The starting design is a 116-residue nanobody that rests all three CDR loops against a mostly helical patch on its target, a phage tail protein from Hyphomicrobiales.

Target sequence: MPRTIVVTQRGLTLSLLLWRAYGQAGQTSAMLDRALALNRALAAAGPVLPLRARVVLPDLPAAAAPRRVVVDLFS

Starting design: EVQLVESGGGLVQAGGSLGLSCSASGLLVSEWVMGWYRQAPGKQREFVARITILGLTKYADTVKGRFTISRDNAKNTVYLQMNSLKPEDTAVYYCSSLDFGRPIYWGQGTLVTVSS

The predicted pose of the binder on its target:
């Protein structure tokens, strides 16, 4: 489920909040696009988020790496 | 004004353990990516560990499995637990807050000396 964060500091942007939440994993264009889609009204108001804005953070996508099926079947 | 103040440094024997603390004022550790860096004599300052606001951690390969970063939001404090210390861990350790992978604020540092 997506998490909601309240902005308490001036000068924050969606891309910065993604960094603070996820580090490097939050720095993909896909994550920024998802954050913009989840926060359309805030995104329309400009890149800098107002104080006390409620920001919905997208979840990280599930790991796409294949399971090691051969190893798992052996165990 | 943002201040980060490290404490807990000292002399410890190889194989020993030491816990560092970083008390913050002027920012909330719950709202920043917080990290630890270190600088050995004659070397460049290097990344040690960081923790995101959601608790996701990253460690330098040289400390992985031995060091643990954590934080206590109620005390506005970040910790670095260092186990299985080696002489090569000898350095001044710095607390930092990071945006986009770049340190923004620094503490004054605390010296850790690991004797063989």
């Amino acid at each position: 489920m997506p998490r909601t964060i309240v902005v308490t500091q001036r000068g924050l942007t969606l891309s910065l909040l993604l960094w603070r939440a996820y580090g490097q994993a939050g720095q993909t264009s896909a994550m920024l696009d998802r954050a913009l889609a989840l926060n359309r009204a805030l995104a329309a108001a400009g890149p800098v988020l107002p104080l006390r804005a409620r920001v919905v953070l997208p979840d990280l996508p599930a790991a796409a790496a294949p399971r090691r099926v051969v190893v798992d079947l052996f165990s | 004004e943002v201040q980060l103040v490290e404490s807990g440094g000292g002399l410890v024997q190889a194989g020993g353990s030491l816990g560092l603390s970083c008390s913050a004022s002027g920012l909330l550790v719950s709202e920043w990516v917080m990290g630890w860096y270190r600088q050995a004599p004659g070397k460049q300052r290097e990344f040690v560990a960081r923790i995101t606001i959601l608790g996701l951690t990253k460690y330098a390969d040289t400390v992985k499995g031995r060091f643990t970063i954590s934080r206590d939001n109620a005390k506005n404090t970040v910790y670095l637990q260092m186990n299985s210390l080696k002489p090569e861990d000898t350095a001044v350790y710095y607390c930092s807050s990071l945006d986009f992978g770049r340190p923004i604020y620094w503490g004054q540092g605390t010296l850790v000396t690991v004797s063989s």

The binder's CDR1 and CDR3 gather around the target's Trp19 and Arg20, while CDR2 covers the target's Ala21 and Tyr22. Residues are numbered sequentially along each chain, without an antibody numbering scheme. All structures and outcomes here are computed predictions, untested by experiment.

The first round makes Asp99→Ser in CDR3, where the aspartate lies against the target's Leu16 and forms a salt bridge with Arg20. Against the starting design, the variant loses on predicted affinity. Serine only grazes Leu16 and Trp19, and the binder's Leu98 loses its backbone hydrogen bond to Trp19. Serine is probably too short to engage Arg20.

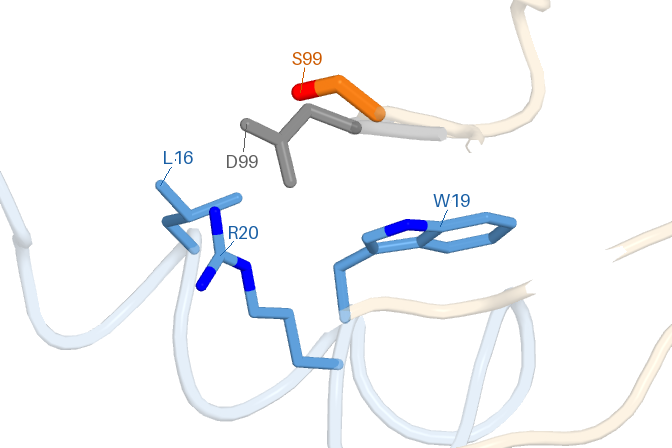
Asp99→Ser beside Leu16, Trp19 and Arg20, with the old side chain gray, the new one orange and target residues blue. Only one of the repeated predictions is pictured each time, with dashes for its possible hydrogen bonds; only those that persist from model to model count as bonds in the text.

The next round pairs Glu31→Asp in CDR1 with Thr52→Ile in CDR2. Glu31 hydrogen-bonds to the target's Thr8 and, through its backbone, to Arg20. Thr52 hydrogen-bonds to the backbone of the target's Ala21 and touches Ala21 and Tyr22. The pair is predicted to make a far poorer binder, with no reliable pose. Shorter reach at 31 or the missing hydroxyl at 52 could be responsible.

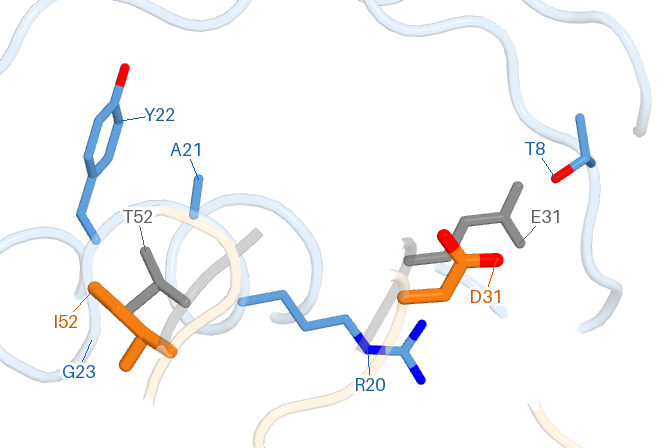
Glu31→Asp and Thr52→Ile with the target's Thr8 and Arg20 to Gly23.

Glu31→Leu replaces that same Thr8-bonding glutamate with a hydrocarbon. The working design, still the starting sequence, is expected to remain the better binder. Leucine keeps the backbone bond to Arg20, but the Thr8 bond goes, as does the bond from the binder's Leu98 to Trp19. A polar tip seems useful here.

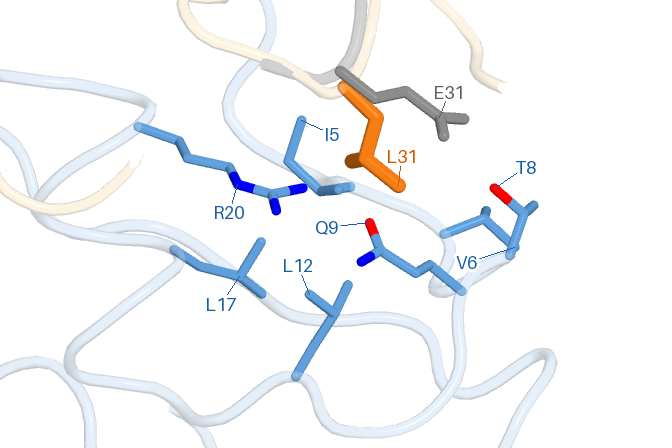
Glu31→Leu among target residues including Thr8, Gln9 and Arg20.

Thr52→Ile returns with Asp99→Gln, changing the binder's partners for both the Ala21 backbone and Arg20. Carrying these, the binder is predicted to attach far less firmly, and it finds no dependable pose. Two polar anchors change at once, so neither can be singled out.

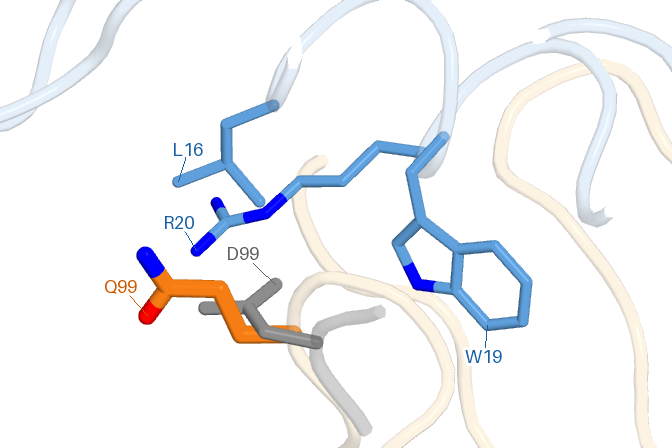
Asp99→Gln laid onto the earlier design's pose, near the target's Leu16, Trp19 and Arg20.

Leu98→Arg alters a CDR3 residue that bonds to the target's Trp19 through its backbone. The variant loses heavily on predicted affinity. Arginine hardly meets Trp19, and the binder's Val33 also loses contact with that ring. A long, charged side chain may unsettle the loops around it.

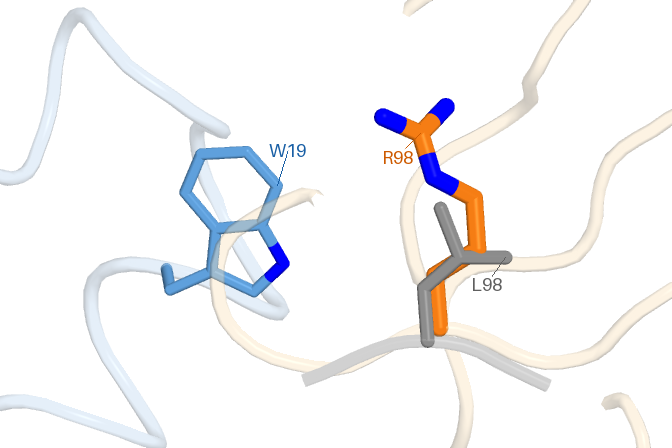
Leu98→Arg beside the target's Trp19.

Leu54→Tyr comes with Leu98→Ile. In CDR2, Leu54 touches the target's Arg3, Ala21 and Tyr22, while Leu98 supplies the backbone bond to Trp19. Together the substitutions make a better predicted binder, which becomes the working design. Tyr54 keeps the old contacts and extends to Ile5 and Leu57 on the target's strands, and Ile98 preserves the bond. Wider hydrophobic coverage is a plausible reason, though neither substitution is tested alone.

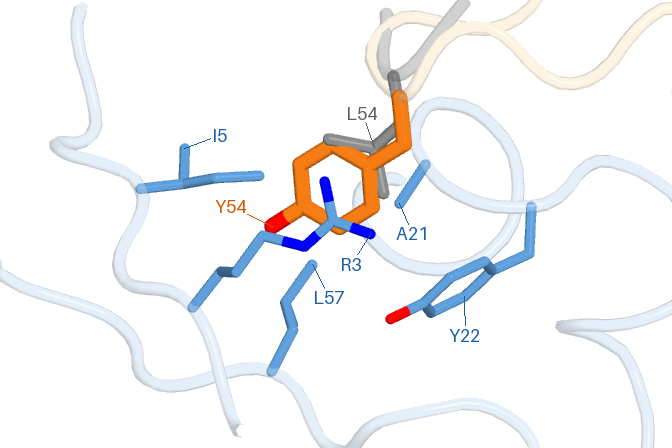
Leu54→Tyr with the target's Arg3, Ile5, Ala21, Tyr22 and Leu57.

Tyr54→Trp enlarges the ring lying on that patch. The working design is outperformed in the prediction, so Trp54 is carried forward with Ile98. Tryptophan touches the same target residues, while the binder's Arg50 gains a hydrogen bond to Gln24 and Ile98 now presses against Trp19. The broader ring may fill the patch better and help seat the other loops.

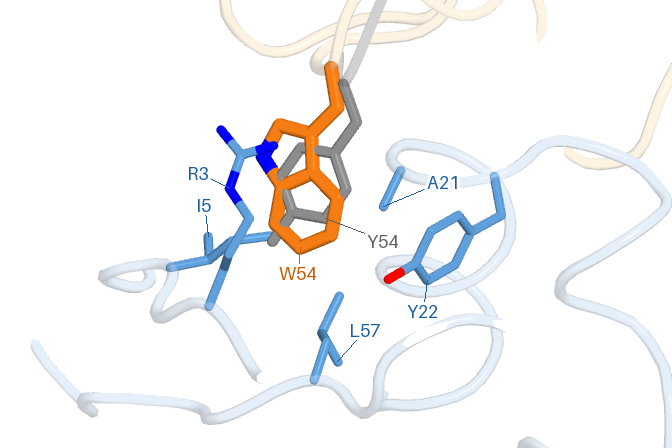
Tyr54→Trp with the target's Arg3, Ile5, Ala21, Tyr22 and Leu57.

Val33→Phe in CDR1 is combined with Gly101→Met in CDR3. Val33 rests on the target's Trp19 and Arg20, and Gly101 just brushes Trp19. The binder is expected to attach much less firmly and has no trustworthy pose. Either larger side chain could crowd Trp19, and losing glycine could also strain the loop.

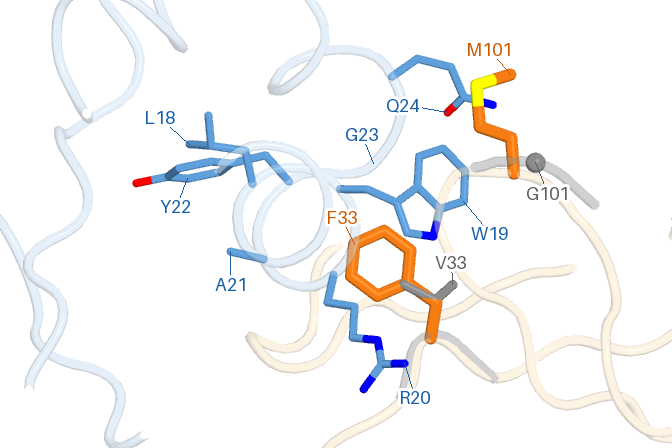
Val33→Phe and Gly101→Met laid onto the earlier design's pose, along the target's Leu18 to Gln24.

Thr52→Asp puts a carboxylate in place of the hydroxyl-bearing residue that bonds to the target's Ala21 backbone. The variant falls far behind on predicted affinity, with no settled pose. This substitution stands alone, so position 52 is itself sensitive. Aspartate likely cannot donate threonine's hydrogen bond, and its charge would be costly to bury.

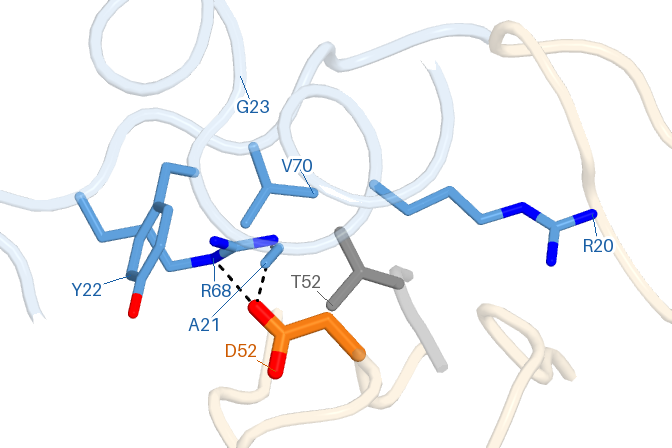
Thr52→Asp near target residues including Arg20, Ala21 and Tyr22.

Phe100→Trp enlarges a CDR3 ring that sits against the target's Ser15, Leu16, Trp19 and Gln27. The result is a poorer predicted binder. Tryptophan keeps those neighbors, but the binder's Arg50 loses its bond to Gln24 and Ile98 its packing on Trp19. The added bulk may nudge the binder out of its seat.

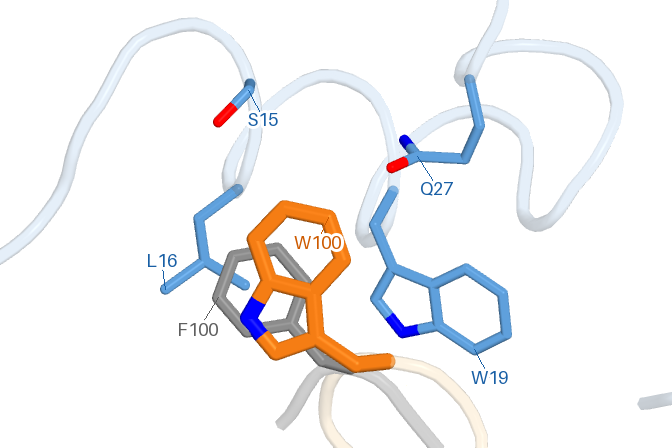
Phe100→Trp with the target's Ser15, Leu16, Trp19 and Gln27.

Arg50→Ile and Thr52→Ile replace the CDR2 side chains that hydrogen-bond to the target's Gln24 and Ala21. The working design is predicted to remain the better binder by a wide margin, and the variant cannot be placed with confidence. Every variant with Ile52 has lost its pose, which casts suspicion on it, although it always comes with another substitution.

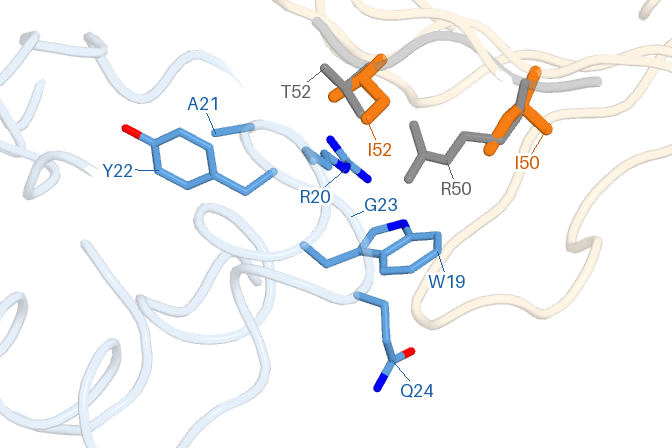
Arg50→Ile and Thr52→Ile along the target's Trp19 to Gln24.

Trp54→Gln exchanges the ring spanning the target's Arg3, Ile5, Ala21, Tyr22 and Leu57 for a flexible amide. Predicted attachment is far weaker, and no reliable pose emerges. Leucine, tyrosine and tryptophan all support a pose here, suggesting that this patch needs a hydrophobic cover.

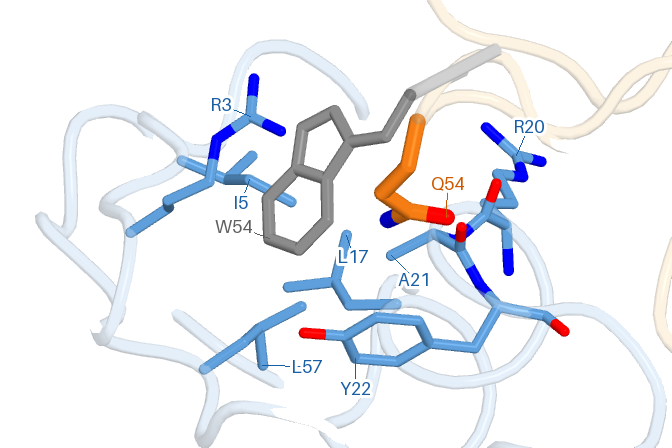
Trp54→Gln laid onto the earlier design's pose, with target residues including Ile5, Tyr22 and Leu57.

Asp99→Tyr places an aromatic ring where the aspartate meets the target's Leu16 and Arg20. The variant loses badly on predicted affinity. The pose shifts and Tyr99 lands on the target's Leu42, while the binder's Trp32 leaves Arg20 and Arg50 loses its bond to Gln24. The ring probably does not fit the original site.

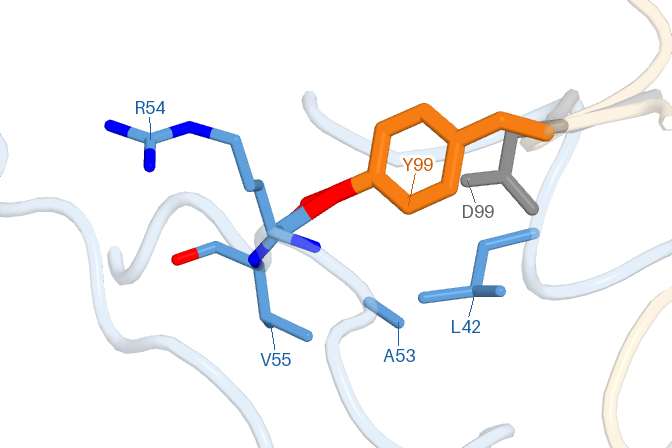
Asp99→Tyr with the old binder laid onto the new pose, near the target's Leu42, Ala53, Arg54 and Val55.

Trp32→Tyr and Val33→Met change adjacent CDR1 residues that both touch the target's Arg20, with Val33 also on Trp19. The pair makes a poorer predicted binder. Tyr32 stays on Arg20 and adds packing and a hydrogen bond with Gln9, but Met33 holds only Trp19. The binder's Arg50 bond to Gln24 and Ile98 packing on Trp19 disappear, perhaps outweighing the new bond.

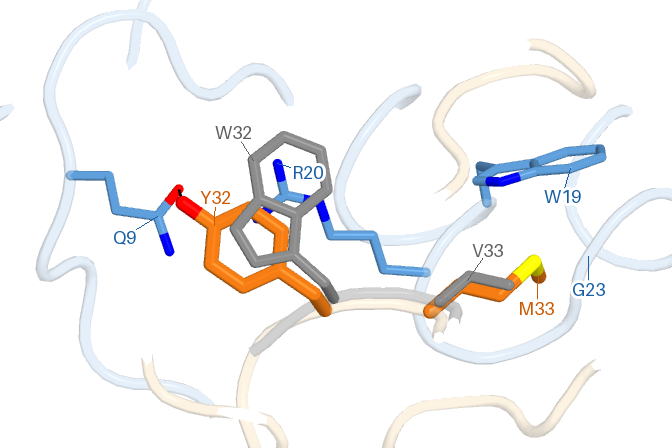
Trp32→Tyr and Val33→Met with the target's Gln9, Trp19, Arg20 and Gly23.

Asp99→Asn keeps the shape of the residue facing the target's Leu16 and Arg20 but removes its charge. The working design is about matched in the prediction and stays in place. Asparagine still lies against Leu16 and hydrogen-bonds to Arg20. Set beside serine and tyrosine, this suggests that size and a polar link to Arg20 matter more than charge.

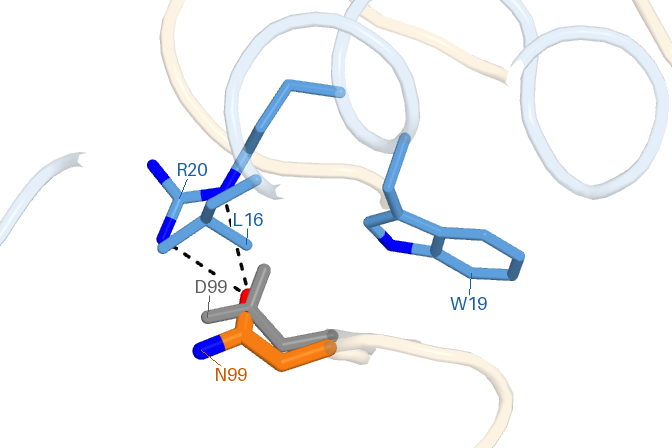
Asp99→Asn with the target's Leu16, Trp19 and Arg20.

Ile53→Leu accompanies Asp99→Tyr. In CDR2, Ile53 makes a backbone-to-backbone hydrogen bond with the target's Arg20 and touches Arg20 and Ala21, while Asp99 provides the salt bridge. The binder is expected to attach far less firmly and lacks a credible pose. Tyr99 is very damaging by itself, so little can be concluded about Leu53.

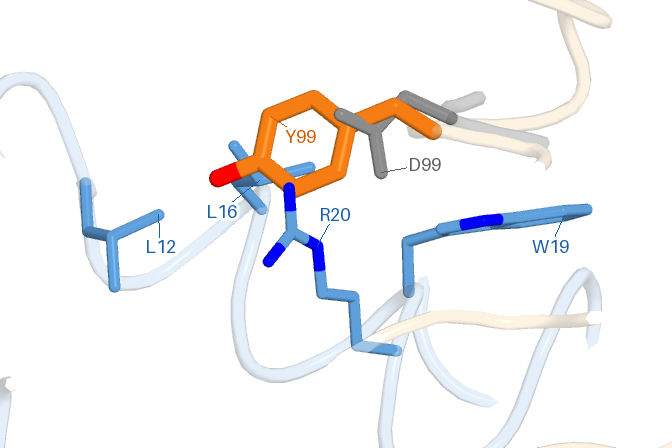
Asp99→Tyr laid onto the earlier design's pose, near the target's Leu12, Leu16, Trp19 and Arg20.

Phe100→Tyr adds a hydroxyl to the ring resting on the target's Ser15, Leu16, Trp19 and Gln27. The variant roughly ties on predicted affinity and is not kept. Tyrosine retains the packing and hydrogen-bonds to Ser15 and the Leu16 backbone. These bonds may only repay the cost of taking the hydroxyl out of water.

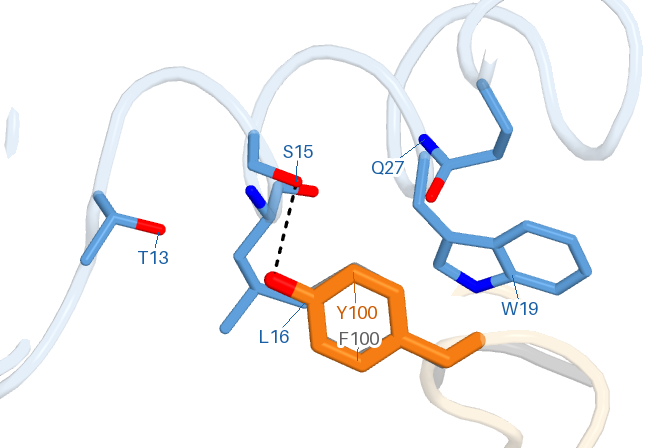
Phe100→Tyr with the target's Thr13, Ser15, Leu16, Trp19 and Gln27.

Lys58→Asn shortens a CDR2 residue that only skims the target's Gln24. The predicted binder is about equivalent, and Lys58 stays. Asparagine makes no lasting contact, and the binder's Arg50 trades its Gln24 bond for packing on Trp19. Position 58 appears peripheral, and that bond replaceable.

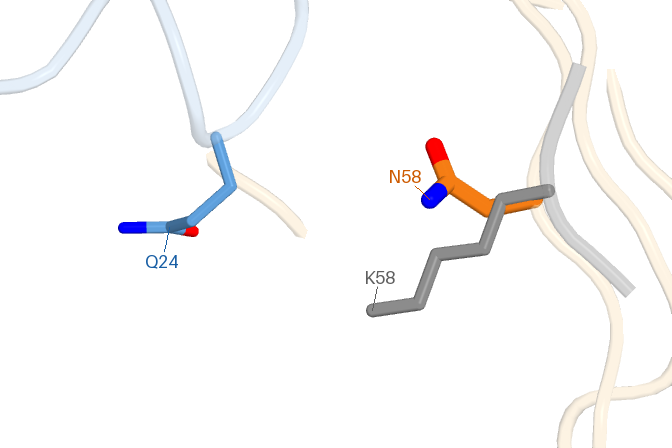
Lys58→Asn beside the target's Gln24.

Trp32→Tyr, on its own, shrinks the CDR1 ring lying on the target's Arg20. The binder is predicted to attach about as firmly, and the working design is unchanged. Tyrosine touches both Arg20 and Gln9. Since it is tolerated alone, the earlier loss with Val33→Met probably traces to the methionine or the combination.

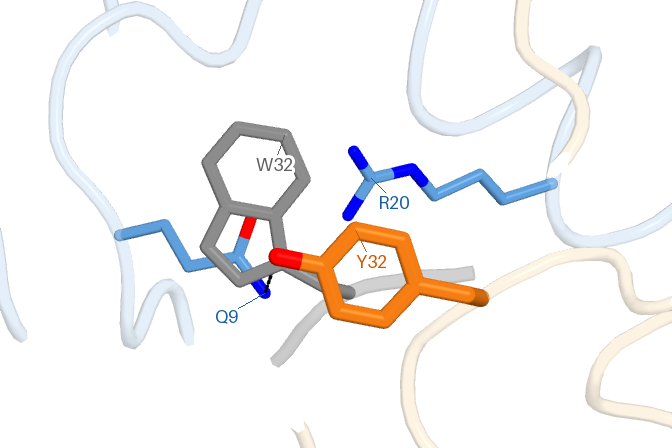
Trp32→Tyr with the target's Gln9 and Arg20.

The best design overall carries Leu54→Trp and Leu98→Ile. It is predicted to bind better than the starting design, and its interface is modelled with confidence.

Final design: EVQLVESGGGLVQAGGSLGLSCSASGLLVSEWVMGWYRQAPGKQREFVARITIWGLTKYADTVKGRFTISRDNAKNTVYLQMNSLKPEDTAVYYCSSIDFGRPIYWGQGTLVTVSS

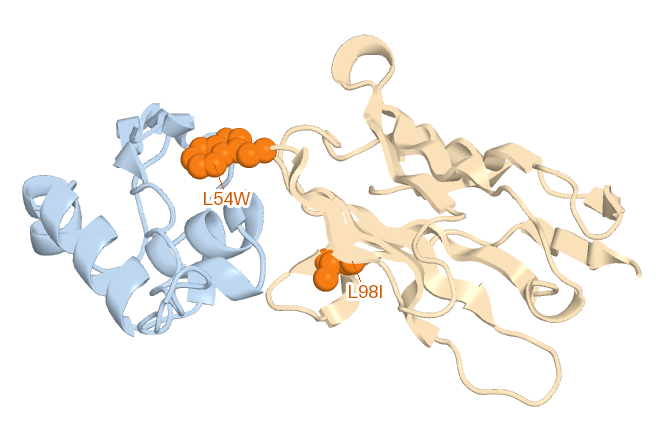
The whole final complex, with the target pale blue, the binder pale orange and side chains that differ from the start as orange spheres.

Against this target, the predictions favor a broad hydrophobic ring at binder position 54, tryptophan best among those tried, covering the target's Ile5, Ala21, Tyr22 and Leu57. They favor keeping the binder's Thr52 and Ile53 bonded to the backbone of the target's Ala21 and Arg20, and Glu31 reaching the target's Thr8. Around the target's Trp19 and Arg20, fit seems to count for more than bulk. The preferred binder residues there are valine at 33, isoleucine or leucine at 98, aspartate or asparagine at 99, and phenylalanine or tyrosine at 100. Position 32 accepts tryptophan or tyrosine, and 58 lysine or asparagine.

The predictions argue against glutamine at 54, aspartate at 52, leucine at 31, arginine at 98, serine or tyrosine at 99, and tryptophan at 100. Isoleucine at 52 and larger side chains at 33 also look risky, though that evidence comes only from paired substitutions.